# A nanobody against alanine racemase, change by change

A glutamate on a helix of alanine racemase from Flavobacteriales sat at the centre of this site, offering a charged side chain beside a nonpolar patch and an exposed strand edge. All the structures and outcomes that follow were computed, and none was measured.

The target sequence: MQSNWWKINPKTHIDTPFLAVYSERMKFNIEKLIASVHGDTQRLRPHIKTHKIGQVLDLFKKYKIDKVKCATIAEAELSAMHHISDVLLAYQPVGPKCNRWIQLIKKYPKTHFSTIVDSIEVAEKLAILAQENNLTLNIYLDINTGMNR

The starting nanobody: QVQLVESGGGSVQAGGSLRLSCAASGRTFSIFLMAWFRQAPGKERENVAVIGWRTGATYYAESVKGRFTISRDNAKNTVYLQMNSLKPEDTAVYYCAALEPGYYLSVFDEDNFYWGQGTQVTVSS

Modelled complex:
């Protein structure tokens, strides 16, 4: 339910007055989120869902929120480009996306990347691919998905 | 907890072969990966080979490709490293390692592995 207040609908044009108002709403929402964890921003990992997230990511850095989660590799790359230190891909990469994920990790060595996998077989294949590229693979392994939930 | 016991190390002349074994024991297995590492004197420990527990997928370090083969015997909970065409540069302590699944895994971070005690392999010229 929280994901909707983080979404910035990617409009074709936003002029300066509208952007300024929207930025203040985002600051207010970020401040409420920080208050909900009693200032402990290390407990936060906001979901990133917008094509215009650079401004939001810069605000996160200002407020010491350095962990995000994304639904796509493109969102993960944008977060790394804006120097977010910890990026979670909340989607299991399969097929060609496995290599795209590995290449992203290689490109941004200062960013901690992780992904969620619910298949031990996918996890094994990603681990082998990561070792072939001399990379550390970081995964959250949800083996109980669809079996004992 | 997982315990790992290596065996099969020893001395051999260059061009020879050795087969290492690593027997796993302890709790009911949910091992994710098994691996062989080695450490030569004065060098950092390096990964030699990896095998996926479920899929059997393998990885080999470039320095051993075509000469070493990792394999697994599910019935015996044992991983093997067949080492052929051995070179003096292969002289090292060889370690068996296992990574279990968990909520969070940092694969190939050595702090996340269970380690055997190692077995010496010496290759004389």
């Amino acid at each position: 339910m929280q994901s909707n207040w983080w979404k910035i609908n990617p409009k074709t044009h936003i002029d300066t007055p509208f952007l300024a108002v929207y930025s203040e709403r985002m600051k207010f929402n970020i401040e409420k989120l920080i208050a909900s964890v009693h200032g402990d921003t290390q407990r936060l990992r906001p979901h990133i869902k917008t094509h215009k997230i650079g401004q939001v990511l810069d605000l996160f850095k200002k407020y010491k929120i350095d962990k995000v989660k994304c639904a796509t590799i493109a969102e993960a790359e944008l977060s790394a480009m804006h120097h977010i230190s910890d990026v979670l891909l909340a989607y299991q990469p399969v097929g060609p996306k496995c290599n795209r994920w590995i290449q992203l990790i290689k490109k941004y060595p200062k960013t901690h990347f992780s992904t969620i996998v619910d298949s031990i077989e996918v996890a094994e294949k990603l681990a082998i691919l990561a070792q072939e590229n001399n990379l550390t693979l970081n995964i959250y392994l949800d083996i109980n998905t669809g079996m004992n939930r | 907890q997982v315990q790992l016991v290596e065996s099969g190390g020893g001395s051999v002349q260059a061009g020879g072969s050795l087969r290492l074994s690593c027997a796993a024991s302890g709790r009911t297995f949910s091992i994710f990966l098994m691996a062989w590492f080695r450490q030569a004197p004065g060098k950092e420990r390096e990964n030699v080979a990896v095998i996926g527990w479920r899929t059997g997928a393998t990885y080999y370090a470039e320095s051993v490709k075509g000469r070493f083969t990792i394999s697994r015997d599910n019935a015996k909970n044992t991983v093997y490293l067949q080492m052929n065409s051995l070179k003096p540069e292969d002289t090292a302590v060889y370690y068996c390692a296992a990574l279990e699944p968990g909520y969070y895994l940092s694969v190939f971070d050595e702090d996340n592995f269970y380690w055997g005690q190692g077995t010496q392999v010496t290759v004389s010229s």

Residues were numbered sequentially along each chain, not by an antibody scheme. That glutamate, Glu124, met the nanobody's CDR2, while CDR3 paired with the target's strand from Leu137 to Leu141. Each round changed the baseline, the best design so far. Throughout, changed residues belong to the nanobody and their partners to the target.

## Round 1

CDR3 received aspartate in place of Tyr103, glycine in place of Ser106 and leucine in place of Val107. Tyr103 had packed against Tyr140 and paired backbones with Leu141, Ser106 had hydrogen-bonded to Asn138, and Val107 had paired with Leu137.

The ranking hardly moved, and the baseline stayed. The pose, however, was different: Leu107 lay against Lys125 and Leu129, Asp103 grazed Asn99, and Gly106 had no consistent partner.

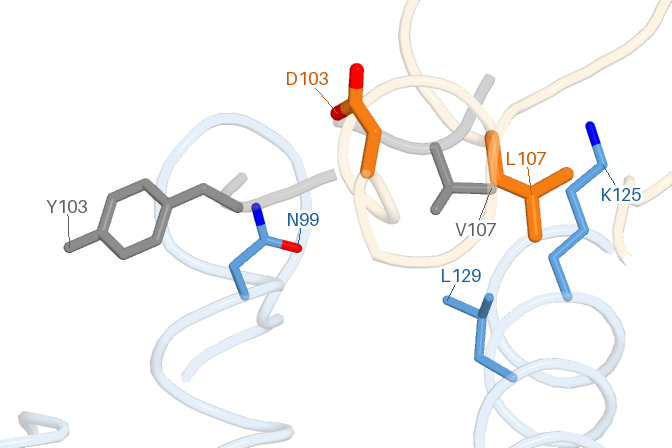
Leucine in place of Val107 and aspartate in place of Tyr103 near Asn99, Lys125 and Leu129, with the old binder overlaid on the new pose (old side chains gray, new orange, target residues blue). Each close-up shows one of several predicted models, with close polar atoms joined by dashes; the text goes by what most predictions agree on, which may be fewer bonds.

## Round 2

Next came tryptophan in place of both Gly102, which skimmed Leu141, and Tyr103, the partner of Tyr140 and Leu141.

The variant ranked far worse and could not be placed reliably. Two bulky neighbours may have crowded the end of the strand.

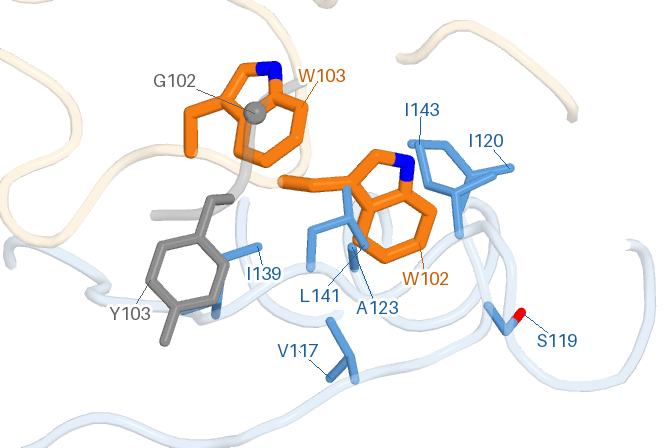
Tryptophan in place of Gly102 and Tyr103, overlaid on the earlier pose near Ile120, Ile139 and Leu141.

## Round 3

This round put lysine in place of Arg54, phenylalanine in place of Tyr104 and alanine in place of Leu105. Arg54 had contacted Glu124 and formed a salt bridge with Glu121. Tyr104 had hydrogen-bonded to His112 and Asn138, and Leu105 had paired with and packed against Ile139.

The modelled interaction got weaker, with no dependable pose. Lost nonpolar bulk at 105 was one possible cause.

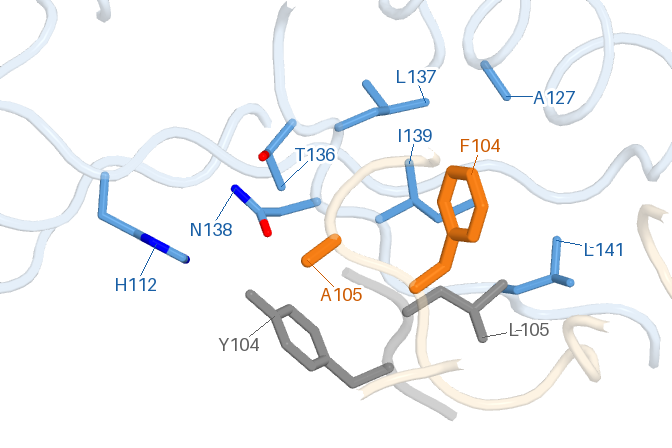
Phenylalanine in place of Tyr104 and alanine in place of Leu105, overlaid on the earlier pose near His112, Asn138 and Ile139.

## Round 4

The changes were serine in place of Gly52, which brushed Glu124 from CDR2, and valine in place of Leu105, beside Ile139.

This ranked far worse, and the pose became uncertain. Valine may have been too short to cover the strand, though serine could also have been responsible.

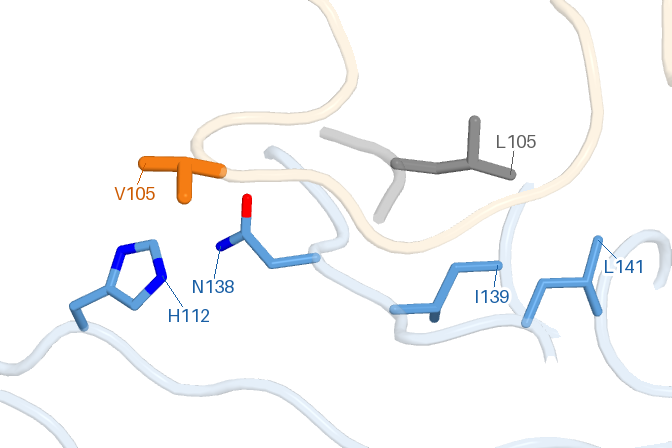
Valine in place of Leu105, overlaid on the earlier pose near Ile139 and Leu141.

## Round 5

Here we had phenylalanine in place of Tyr59, which rested on Ile128, Gln131 and Glu132, and lysine in place of Tyr104, which touched His112, Asn138 and Tyr140.

The pair ranked better and became the baseline. Phe59 kept the same partners, suggesting that the hydroxyl was dispensable. Lys104 retained only Tyr140, so the contacts did not explain the gain.

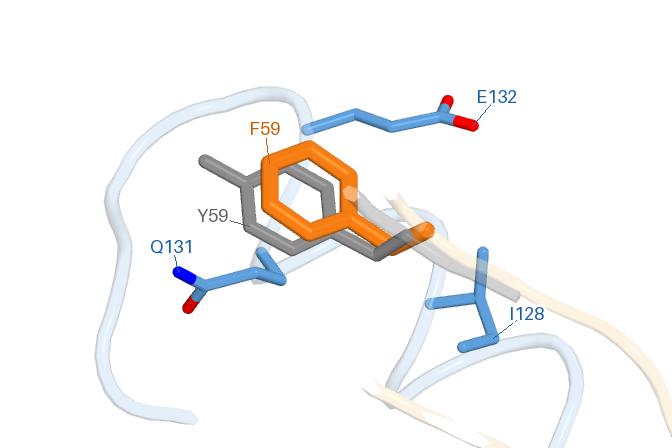
Phenylalanine in place of Tyr59, with Ile128, Gln131 and Glu132.

## Round 6

This variant carried serine in place of Thr55 and leucine in place of both Lys104 and Phe108. Thr55 had touched Glu121 and hydrogen-bonded to Glu124, Lys104 had lain on Tyr140, and Phe108 had covered Ala127 and Gln131.

It ranked worse. Ser55 preserved its contacts and Leu104 added Asn138, but Leu108 lost Ala127. The nanobody's Val50 and Phe59 also left Ile128, and Val107 lost its backbone bond to Leu137. Perhaps the ring at 108 had braced this region.

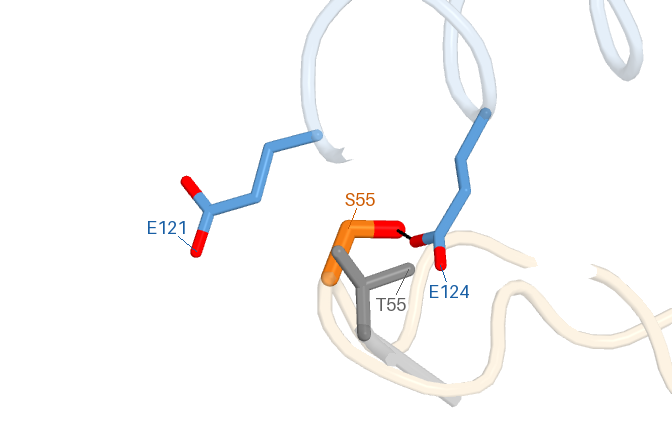
Serine in place of Thr55, with Glu121 and Glu124.

## Round 7

Now came alanine in place of Gly52, at the fringe of Glu124, and methionine in place of Leu105, which in this baseline paired with Ile139 and leaned on Leu141.

The modelled interaction got stronger, and both changes were kept. Ala52 packed against Glu124, while Met105 held the backbone bond and spanned Ile139 and Leu141. Either may have helped by filling space.

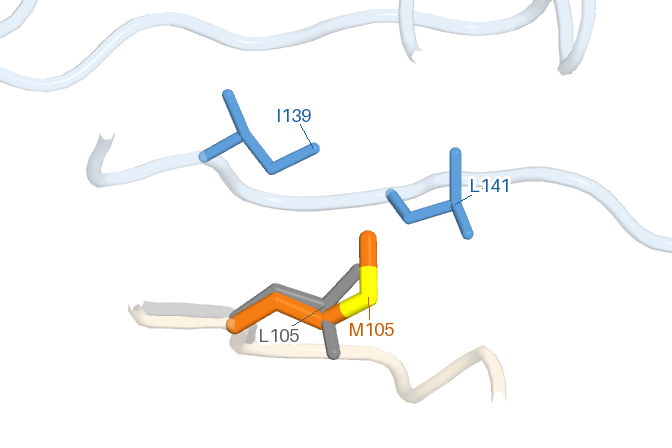
Methionine in place of Leu105, with Ile139 and Leu141.

## Round 8

Three rings changed: histidine in place of Phe32, serine in place of Phe59 and tyrosine in place of Phe108. From CDR1, Phe32 had covered Ile120, Ala123, Glu124 and Ala127. Phe59 had covered Ile128, Gln131 and Glu132, and Phe108 had covered Ala127 and Gln131.

The result ranked far worse, without a trustworthy pose. More polar residues at 32 and 59 plausibly suited the helix's nonpolar face poorly.

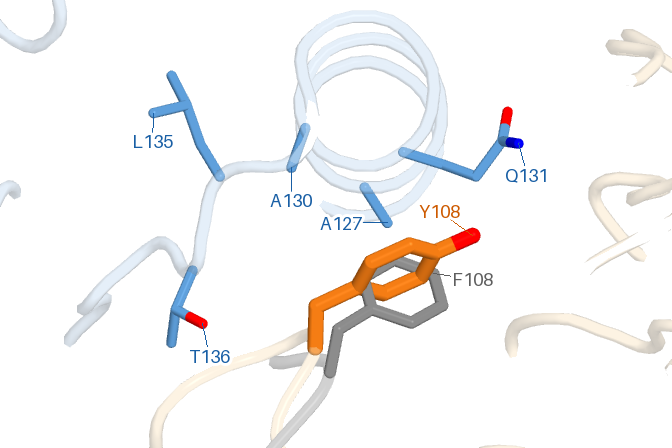
Tyrosine in place of Phe108, with Ala127, Ala130 and Gln131.

## Round 9

This round paired serine in place of Phe59, over Ile128, Gln131 and Glu132, with tryptophan in place of Val107, the partner of Leu137.

The modelled interaction got much weaker. Ser59 lost Glu132 but hydrogen-bonded to Gln131, and Trp107 added Ala127 and Ile139. Meanwhile, the nanobody's Trp53 lost its bond to Glu124 and Arg54 its packing against Glu121, suggesting that CDR2 had been displaced.

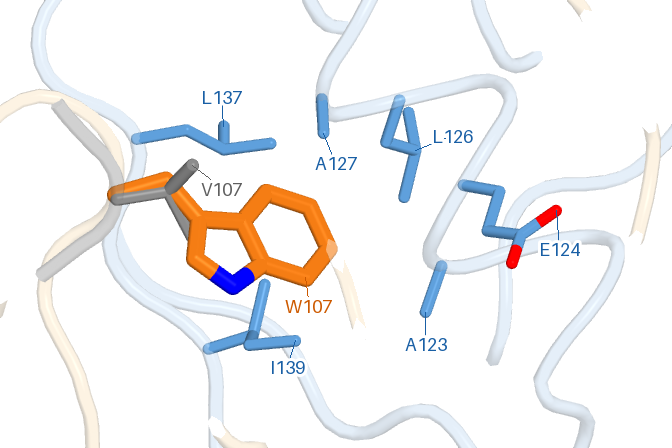
Tryptophan in place of Val107, with Ala127, Leu137 and Ile139.

## Round 10

We then had arginine in place of Trp53, methionine in place of Phe59 and leucine in place of Tyr103. Trp53 had made a backbone hydrogen bond to Glu124, Phe59 had covered the helix around Gln131, and Tyr103 had met Tyr140 and Leu141.

The design ranked far worse and found no convincing pose. Losing three aromatic residues may have removed too much support.

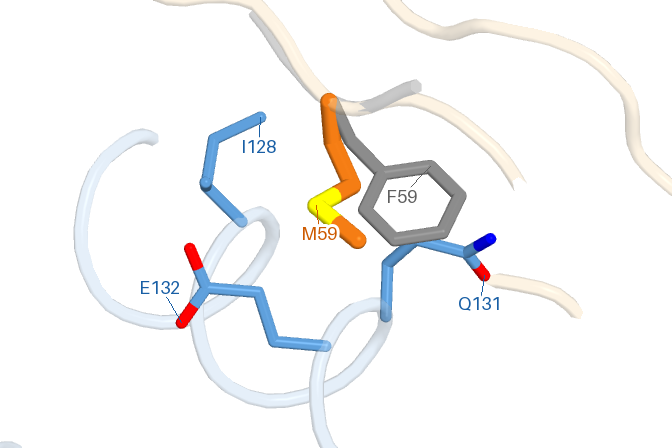
Methionine in place of Phe59, with Ile128, Gln131 and Glu132.

## Round 11

CDR3 took lysine in place of Pro101, tryptophan in place of Tyr103 and glycine in place of Ser106. These had respectively grazed Leu141, met Tyr140 and Leu141, and hydrogen-bonded to Asn138.

Again the variant ranked far worse, its placement unresolved. It shared Trp103 with round 2, which made that residue a suspect, though it was never tried alone.

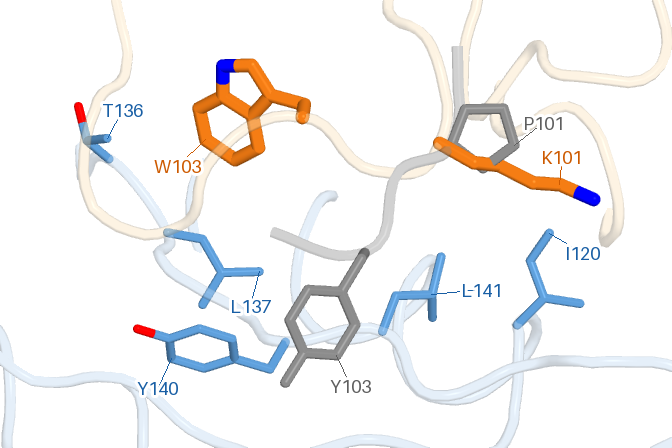
Tryptophan in place of Tyr103 and lysine in place of Pro101, overlaid on the earlier pose near Tyr140 and Leu141.

## Round 12

This round put glycine in place of Ala52, against Glu124, and serine in place of Tyr103, against Tyr140 and Leu141.

The modelled interaction got far weaker, and no reliable pose emerged. Glycine had been tolerated earlier, so the missing ring at 103 seemed the likelier cause.

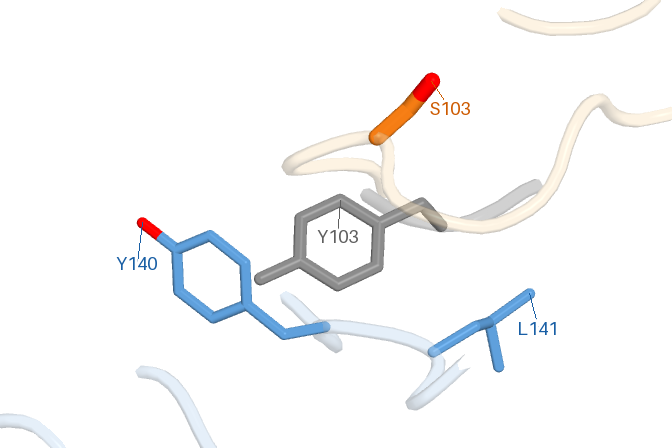
Serine in place of Tyr103, with Tyr140 and Leu141.

## Round 13

The changes were tyrosine in place of Arg54 and glutamine in place of Ser106. Arg54 had touched Ile120, salt-bridged to Glu121 and bonded through its backbone to Glu124. Ser106 had hydrogen-bonded to Asn138.

This ranked better and took over as the baseline. Tyr54 kept the backbone bond and packed against Ile120 and Glu121, while Gln106 only skimmed the strand. Aromatic packing may have outweighed an exposed salt bridge.

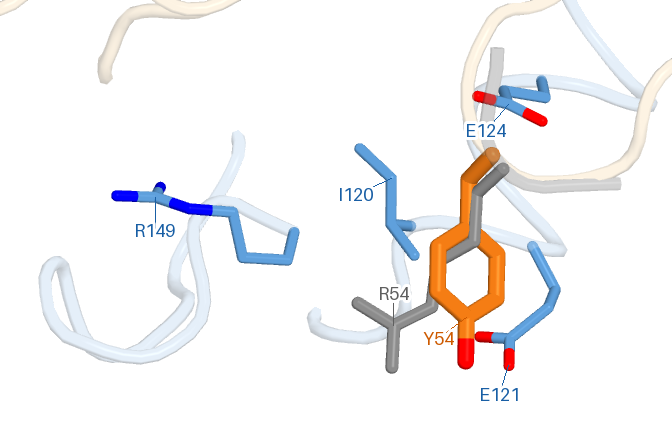
Tyrosine in place of Arg54, with Ile120, Glu121 and Glu124.

## Round 14

Next were threonine in place of Pro101, serine in place of Gln106 and tyrosine in place of Phe108. Pro101 had brushed Leu141, Gln106 had brushed Thr136, Leu137 and Asn138, and Phe108 had rested on Ala127 and Gln131.

The modelled interaction got stronger, and all three were carried forward. Thr101 stayed peripheral, Ser106 regained its bond to Asn138, and Tyr108 kept its packing while hydrogen-bonding to the backbone of Ala127. Either bond could have contributed.

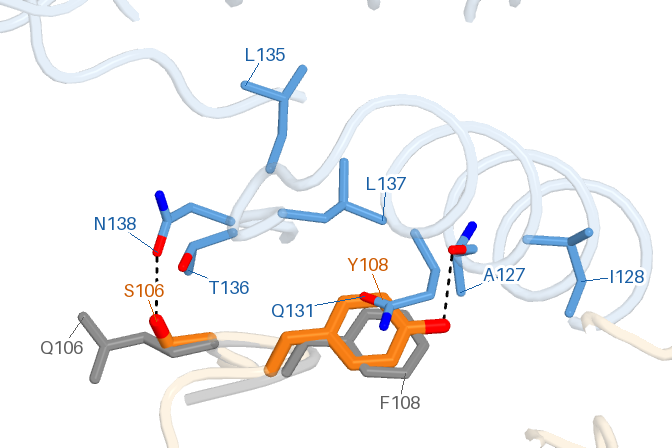
Tyrosine in place of Phe108 and serine in place of Gln106, with Ala127, Gln131 and Asn138.

## Round 15

Along the strand came tryptophan in place of Ser106, bonded to Asn138, and lysine in place of Val107, paired with Leu137.

The variant ranked far worse. Trp106 now paired with Ile139 and packed against Leu141, Lys107 scarcely reached Leu137, and the nanobody's Tyr103 and Lys104 both left Tyr140. CDR3 appeared to have slipped out of register.

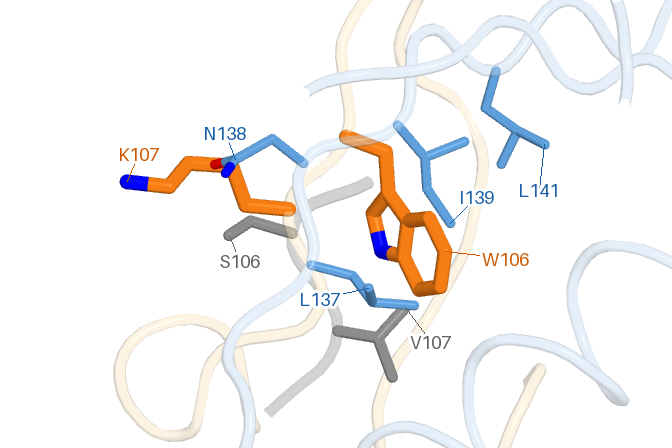
Tryptophan in place of Ser106 and lysine in place of Val107 near Leu137, Asn138, Ile139 and Leu141, with the old binder overlaid on the new pose.

## Round 16

CDR1 received leucine in place of Phe32, which covered the helix from Ile120 to Ala127, and lysine in place of Leu33, which grazed Ala127.

The modelled interaction got much weaker, leaving the pose in doubt. A lost ring or a charge near the nonpolar patch could each have explained it.

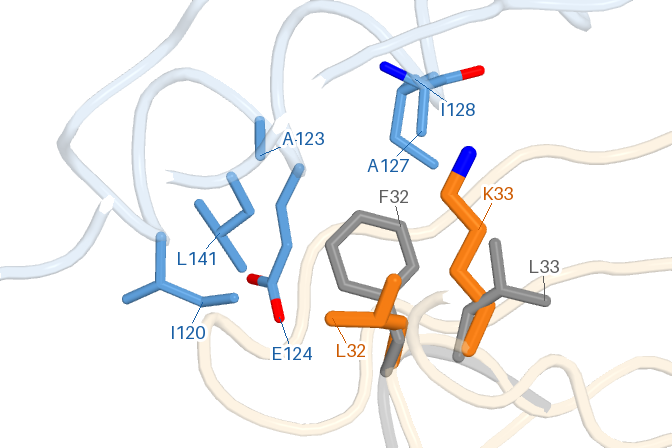
Leucine in place of Phe32 and lysine in place of Leu33, overlaid on the earlier pose near Ile120, Ala123 and Ala127.

## Round 17

This round put glutamate in place of Lys104, against Tyr140, and lysine in place of Ser106, bonded to Asn138.

The ranking was essentially unchanged, and the baseline stood. Glu104 packed against and hydrogen-bonded to Tyr140, while Lys106 made only glancing contact. A bond gained may have offset a bond lost.

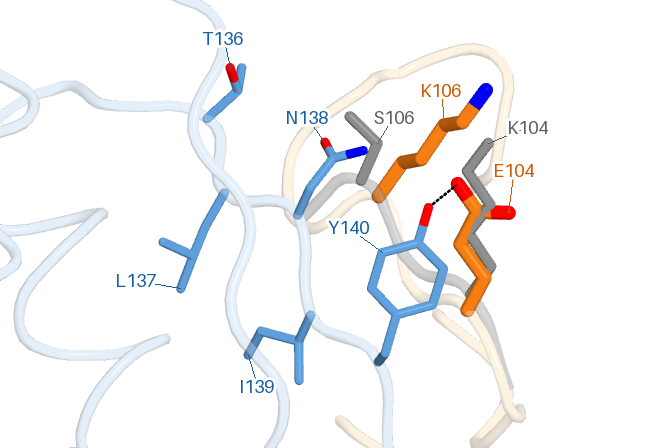
Glutamate in place of Lys104 and lysine in place of Ser106, with Asn138 and Tyr140.

## What the target wanted

The best design came from round 14. It ranked far better than the start, with a confidently predicted interface.

Its sequence: QVQLVESGGGSVQAGGSLRLSCAASGRTFSIFLMAWFRQAPGKERENVAVIAWYTGATFYAESVKGRFTISRDNAKNTVYLQMNSLKPEDTAVYYCAALETGYKMSVYDEDNFYWGQGTQVTVSS

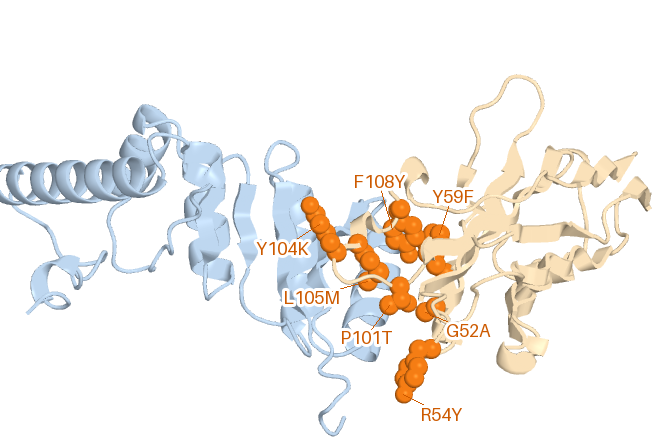
The final complex, with the target pale blue, the binder pale orange and side chains that differ from the start as orange spheres.

Because changes always came in groups, individual preferences remained inferences. On the target's helix, the predictions favored aromatic cover from the nanobody: Phe32 over Ile120 and Ala127, Tyr54 beside Glu121, Phe59 over Gln131, and Tyr108 reaching the backbone of Ala127. Around the target's Glu124, they favored a small Ala52 and hydrogen bonds from binder positions 53 to 55.

On the target's strand, they favored backbone pairing through the nanobody's Tyr103, Met105 and Val107, with tyrosine's ring against Tyr140, a long nonpolar side chain over Ile139 and Leu141, and a compact one at Leu137. Binder position 104 accepted either charge, and 106 accepted several polar residues. The predictions argued against giving up the aromatic rings, shortening 105, or putting tryptophan along this stretch of CDR3.